Substitutions in a nanobody against a bacterial SET domain methyltransferase

The target is a bacterial SET domain-containing protein-lysine N-methyltransferase: MAKNKTRAAKKKKKKKGSSKLYEVRHSPIHGYGVFAQKKIKKGVRVIEYKGERISQAEADARYNDVDNEHAHIVLFAVDDDTVIDGKSKGNDGRYVNHSCDPNCEAVNYDGRIWIYSLRKIEKGEELFYDYSLELDEEFDKEHSHLYACHCGAKNCRGVMLAASD

The starting nanobody, numbered sequentially along its chain, is: QVQLVESGGGLVQAGGSLRLSCGASGTISSNSIMGWYRQASGKQRELVASIVGSSNIFYADSVKGRFTISRDNAKNTVYLQMNSLKPEDTAVYYCKAVRPLIGGSSDYWGQGTQVTVSS

Folding the sequences together gives this model.
């Protein structure tokens, strides 16, 4: 009397996360950062900056009591009417830090913000893009210190603000 | 969207005072830079005073000690108290708000209010 017992093989799915180009971890420079898990070639689409899409007026109503959170700037201007809030319904794109000599670039493609590699990035390197925050020239002169940059680049502007013309 | 509306302008004798108000139709972030510009006839627009939060304040040299900027975040309003007014303070005064964002800014201008200082 023999029982024929067959166990159905469990179908394994590979998780995309284990093959990701990047990981989030503590940055020695600023809070959290995004780091290459493997070599990234120039011109690679690394991650989308995702989040809740809101009006400019709604963005103005958010994060008003966060005066020490320059490193947590999370509102991305898409166009004159639309802002992405990376802290609400967002992804790991919000953890990519600023550099004045970046290895990535944020690009607006049809209203979506994609972070691309600008050059080869070695495994373990932190990813950065230039945040290019904007102010009027006159306000910049008087208030730029509120947006201080400590990225460590030799060509660091000293601020995260875009260069004036 | 959000609109800025200046009020409190008018005609005043030299040595007098005016208080300008700039009210917003919606929320203006406390992290926004709010400021007063002025433009006299035939002159370039110049920054007069600006404020971030409640305490990061700038004044142009020409108004230091005479003008005081302040803001009431609960009312979404910024004020410019103008004392010891001089004829050279005659200009259209504009309110502006700017908040830097990644890849840009959120910014608004008012339409202006006339201040005329007679001798």
């Amino acid at each position: 009397m023999a029982k024929n017992k067959t166990r159905a093989a469990k179908k394994k799915k590979k998780k995309k996360g284990s093959s990701k180009l990047y990981e989030v971890r503590h940055s020695p420079i600023h809070g959290y950062g995004v780091f290459a898990q493997k070599k990234i070639k120039k011109g690679v689409r690394v991650i989308e900056y995702k989040g809740e899409r809101i009006s400019q007026a709604e963005a103005d109503a958010r994060y008003n009591d966060v005066d020490n959170e320059h490193a947590h700037i999370v509102l991305f201007a898409v166009d004159d009417d639309t802002v992405i809030d990376g802290k609400s319904k967002g992804n790991d794109g919000r953890y990519v830090n600023h550099s004045c000599d970046p290895n990535c670039e944020a690009v607006n493609y049809d209203g979506r913000i994609w972070i691309y590699s600008l050059r080869k990035i070695e495994k373990g390197e932190e990813l950065f893009y230039d945040y290019s925050l904007e102010l009027d020239e006159e306000f910049d002169k008087e208030h730029s210190h509120l947006y201080a940059c400590h990225c460590g680049a030799k060509n660091c502007r000293g601020v995260m603000l875009a260069a004036s013309d | 969207q959000v609109q800025l509306v200046e009020s409190g302008g008018g005609l005043v004798q030299a040595g007098g005072s005016l208080r300008l108000s700039c009210g917003a139709s919606g929320t203006i972030s406390s992290n926004s830079i709010m400021g007063w510009y002025r433009q006299a006839s035939g002159k370039q627009r110049e920054l007069v005073a600006s404020i971030v939060g409640s305490s990061n304040i700038f004044y142009a040299d020409s108004v230091k000690g005479r003008f005081t900027i302040s803001r009431d975040n609960a009312k979404n309003t910024v004020y410019l108290q103008m004392n010891s007014l001089k004829p050279e303070d005659t200009a259209v005064y504009y309110c502006k708000a700017v908040r830097p964002l990644i890849g840009g800014s959120s910014d608004y201008w008012g339409q202006g209010t006339q201040v005329t200082v007679s001798s």

Every structure and outcome described here comes from a model's prediction, and none from an experiment.

Q: What does I102M, in the nanobody's CDR3, do to the starting design?

A: It is predicted to be neutral, so the starting design remains the parent. Isoleucine lies against target I73, L75, F76, Y129 and Y131, while its backbone hydrogen-bonds to L75 and A77. Methionine keeps all of this and also reaches target Y49 and V74, without evident benefit.

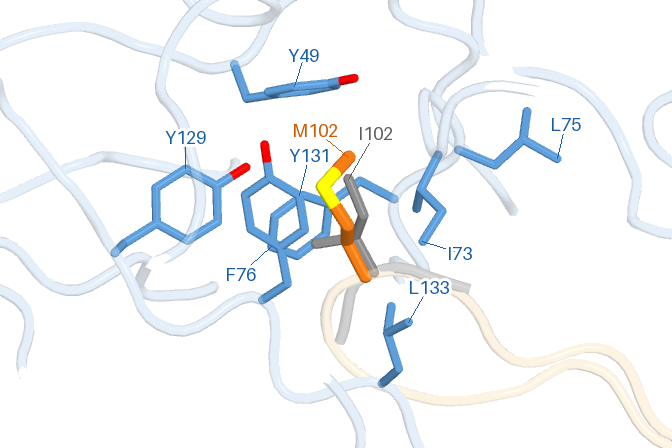
I102M near target Y49, F76 and Y131, with the old side chain gray, the new one orange and target residues blue. Each close-up shows one of several predicted models, with close polar atoms joined by dashes; only those that persist from model to model count as bonds in the text.

Q: What about S29M and S30G in CDR1, with S105P in CDR3?

A: Computed binding goes down sharply. Position 29 trades hydrogen bonds with target D60 and N64 for packing against D60, Y63 and L75. G30 holds target N64 through backbone alone, and P105 loses the contact with target E134. Lost polar contacts or altered loop flexibility could be responsible.

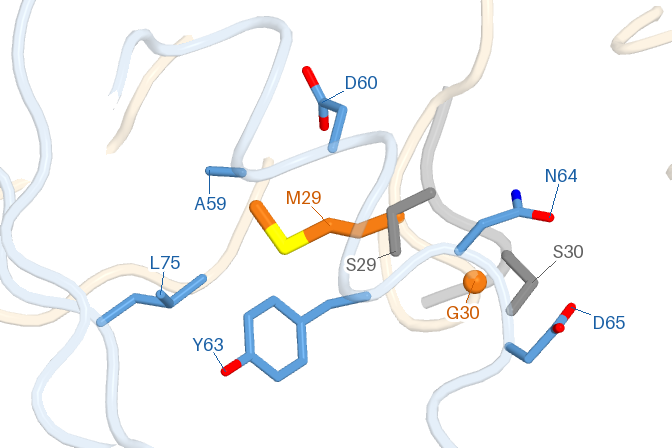
S29M and S30G beside target D60, Y63, N64 and L75.

Q: How does F58L in CDR2 fare alone?

A: It is predicted to weaken binding greatly. Both side chains rest against target E142, so the contacts do not explain the drop. Perhaps a flat ring covers the glutamate's carbon chain better than a branched leucine can.

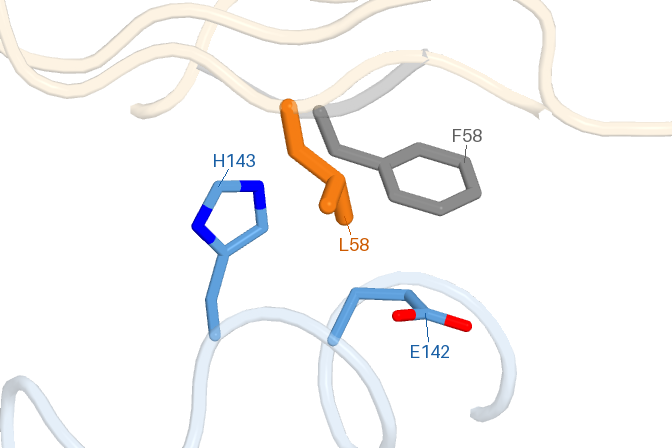
F58L beside target E142 and H143.

Q: Does S29H change anything?

A: Predicted affinity is about the same, and the parent stays. Histidine replaces serine's hydrogen bonds to target D60 and N64 with bonds to the backbone of R62 and Y63, and adds packing. Nanobody R99 meanwhile loses its own bond to target Y63, so gains and losses may cancel.

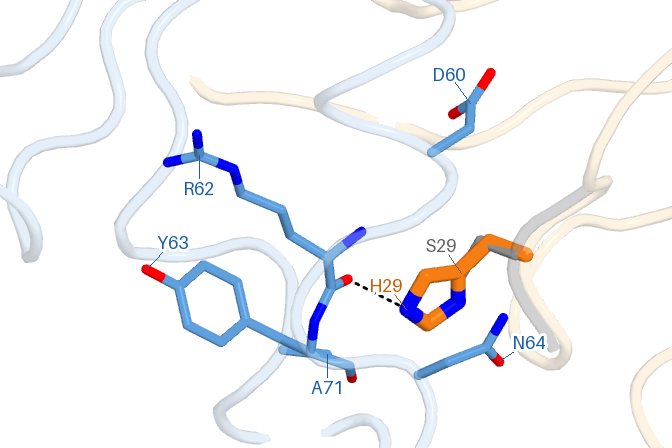
S29H among target D60, R62, Y63 and N64.

Q: Suppose S29D comes with P100L and S106F in CDR3?

A: The trio comes out far behind in the prediction. D29 only grazes the target, perhaps because its charge is unwelcome near target D60. L100 keeps target L135 and Y147 but loses L133, and F106 cannot make serine's hydrogen bonds to target Q56 and D60. No one substitution can be blamed.

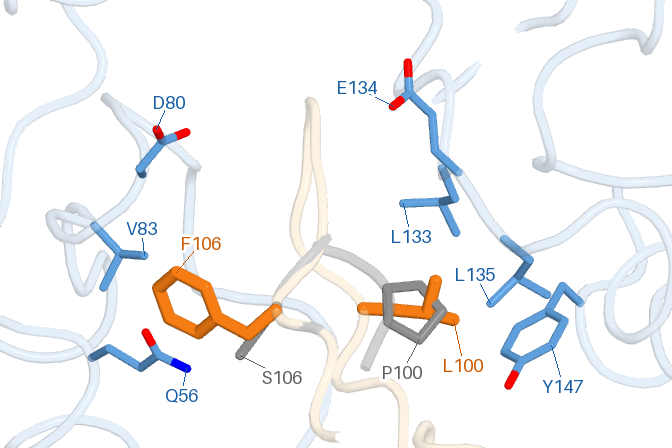
P100L and S106F with target Q56, V83, L135 and Y147.

Q: What follows from F58R together with K96E and Y108F in CDR3?

A: Predicted affinity decreases. R58 gains a salt bridge to target E142, but E96 turns the salt bridge with target D136 into a meeting of like charges. F108 lacks tyrosine's hydroxyl and loses the hydrogen bonds to target Q56 and D60. These costs plausibly outweigh any gain.

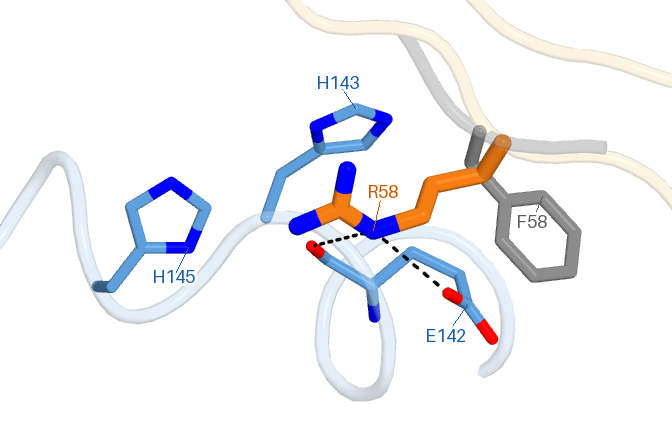
F58R near target E142, H143 and H145.

Q: And N31T and I33V in CDR1, combined with F58H?

A: Computed binding holds level, and none is carried forward. T31 exchanges a hydrogen bond to target Y63 for one from its backbone to target Y147. V33 touches target L135, F139 and H143, as isoleucine does. H58 stays against target E142 and adds a hydrogen bond, consistent with a ring suiting this position.

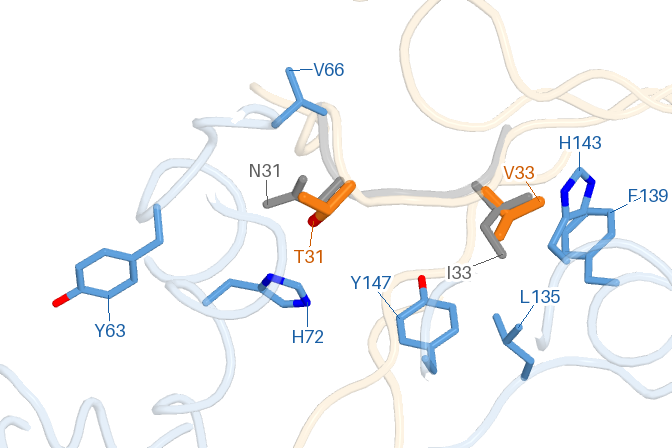
I33V and N31T with target Y63, L135, F139, H143 and Y147.

Q: What happens with S29T plus S50Y and N56M in CDR2?

A: The set is predicted to be strongly deleterious, and the nanobody cannot be placed reliably on the target. In the parent, S50 sits against target F139 and hydrogen-bonds to H143, while N56 bonds to target H145. Tyrosine may be too bulky there, but without a dependable structure that is a guess.

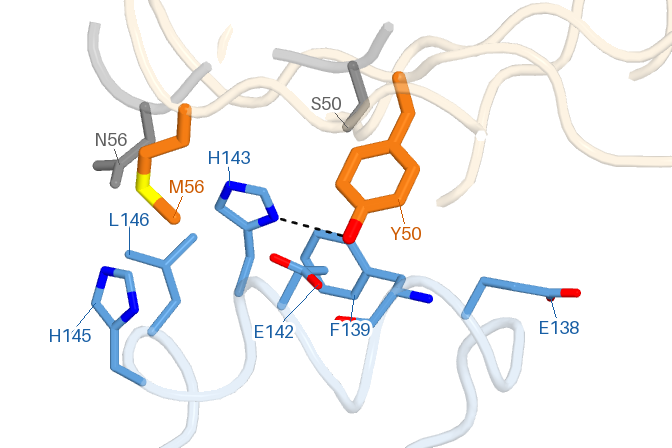
S50Y and N56M near target F139, H143, H145 and L146.

Q: What is the effect of S105K?

A: The prediction shows no real change, and the parent is kept. Lysine retains the contact with target E134 and adds a salt bridge to D136. Such a pair may gain little, since both charges must give up interactions with water.

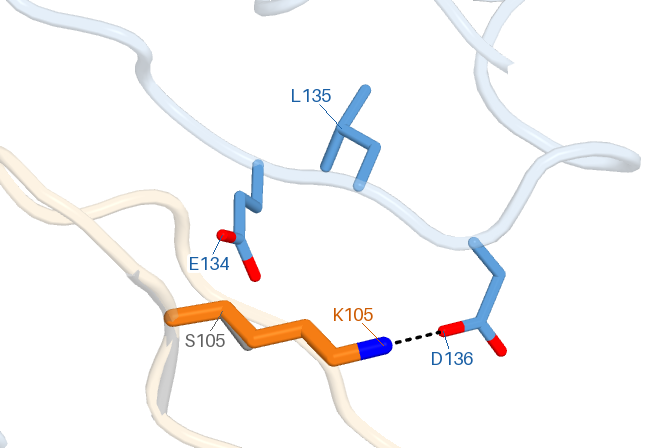
S105K beside target E134, L135 and D136.

Q: How do N56S, I102M and S106I do together?

A: They are predicted to strengthen binding, and this design becomes the parent. S56 hydrogen-bonds to target H143 instead of H145. M102 extends its packing to target Y49, V74 and L133. I106 gives up hydrogen bonds to target Q56 and D60 but lies against both. Since I102M alone is neutral, the gain probably involves the other substitutions or the combination.

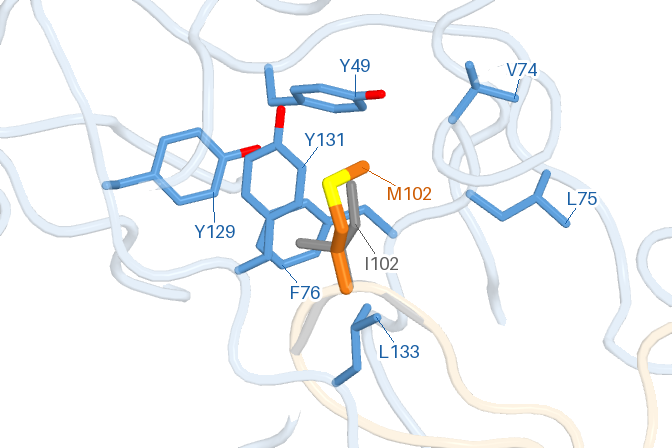
I102M among target Y49, V74, F76, Y131 and L133.

Q: What does S105K do on this new parent?

A: It is again predicted to be neutral and is left out. As before, lysine keeps serine's contact with target E134 and pairs with D136, so a new salt bridge is no guarantee of improvement.

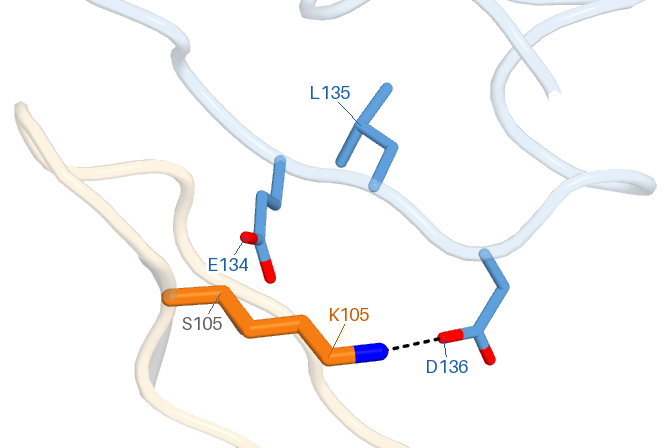
S105K with target E134, L135 and D136.

Q: And I33V by itself?

A: Computed binding goes up, and V33 joins the parent. It touches the same target L135, F139 and H143, while nanobody K96 regains a contact with F139 that the parent lacks. Removing one carbon may let this patch settle more closely. In the earlier round containing I33V, its companions or the different parent may mask the benefit.

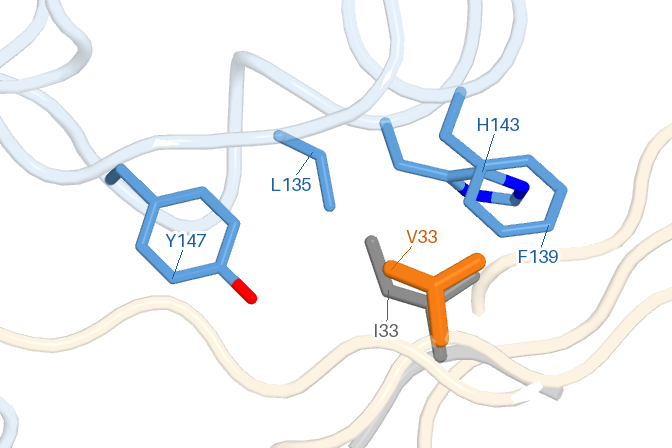
I33V beside target L135, F139 and H143.

Q: What comes of T27V and V33L in CDR1, with G104K in CDR3?

A: Predicted affinity decreases steeply, and no trustworthy arrangement of the complex emerges. In the parent, T27 touches target A61, and G104 pairs backbone to backbone with target E134. A side chain at 104 could disturb that pairing, or leucine could crowd position 33, but this round cannot separate the causes.

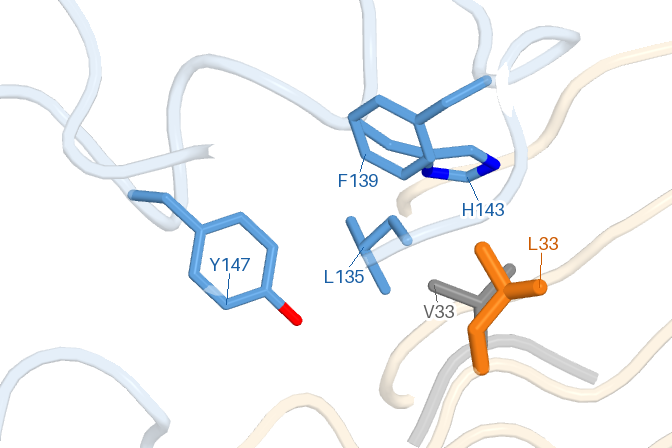
V33L near target L135, F139, H143 and Y147.

Q: Where does N31I leave the design?

A: It comes out behind in the prediction. Position 31 loses its hydrogen bond to the backbone of target Y63, and its own backbone bonds to target Y147. Threonine makes the same exchange in a neutral round, so the cause may lie elsewhere. The larger, nonpolar isoleucine perhaps shifts CDR1, where S29 loses packing with target D60 and S30 loses a bond to target N64.

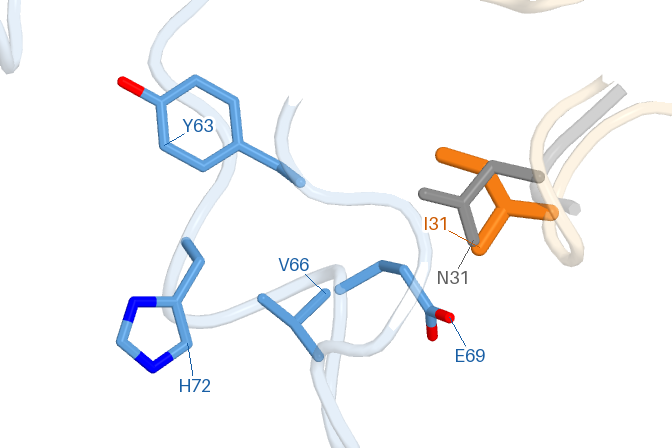
N31I among target Y63, V66, E69 and H72.

Q: What if S29H and S105K are joined by R99L in CDR3?

A: The combination is predicted to be beneficial and becomes the parent. R99's salt bridge to target D60 and bonds to the backbone of A59 and R62 disappear, and L99 rests against target H72. H29 also meets H72 and bonds to target D60, R62 and Y63. K105 pairs with target D136, and nanobody N31 moves to target E69. Histidine may take over the backbone site that arginine vacates. S29H and S105K are each neutral on earlier parents, but R99L is never tested alone, so the credit stays shared.

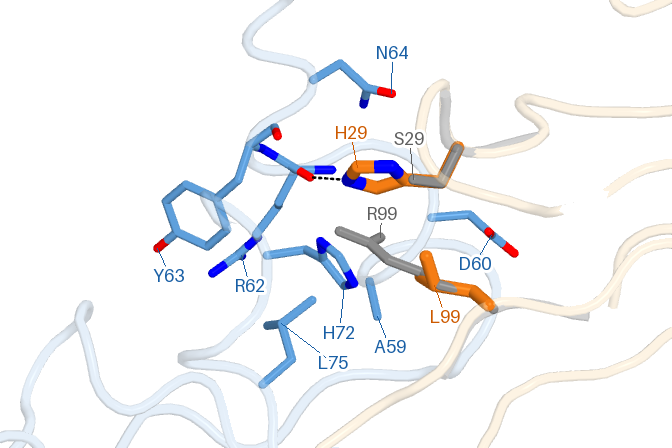
S29H and R99L with target D60, R62, Y63, N64 and H72.

This design is the best overall. It carries S29H, I33V, N56S, R99L, I102M, S105K and S106I, has a confidently modelled interface, and comes out far ahead of the start in the prediction: QVQLVESGGGLVQAGGSLRLSCGASGTIHSNSVMGWYRQASGKQRELVASIVGSSSIFYADSVKGRFTISRDNAKNTVYLQMNSLKPEDTAVYYCKAVLPLMGGKIDYWGQGTQVTVSS

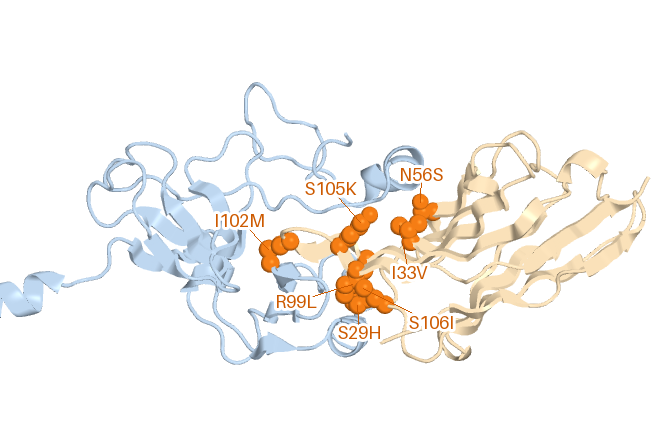
The final complex, with the target pale blue, the nanobody pale orange and side chains that differ from the start as orange spheres.

What, then, does this target want from a binder? The predictions favor a CDR3 whose backbone at 102 to 104 pairs with target L75, A77, Y131 and E134. Methionine or isoleucine at 102 fills the hydrophobic site around target F76 and Y131, flanked in the best design by P100, L101 and the glycines at 103 and 104.

Around target L135, F139 and H143, they favor compact side chains, with valine at nanobody position 33 and serine retained at 50. Nearby, the preferred designs keep K96 opposite target D136 and an aromatic ring at 58 against target E142. Along target D60 to N64, they use hydrogen-bonding CDR1 residues, with H29 doing best in the company of L99 and K105.

The predictions argue most directly against leucine at 58 and isoleucine at 31. Acidic residues at 29 or 96, bulk at 50 or 104, and proline at 105 also look risky, although each appears only alongside other substitutions.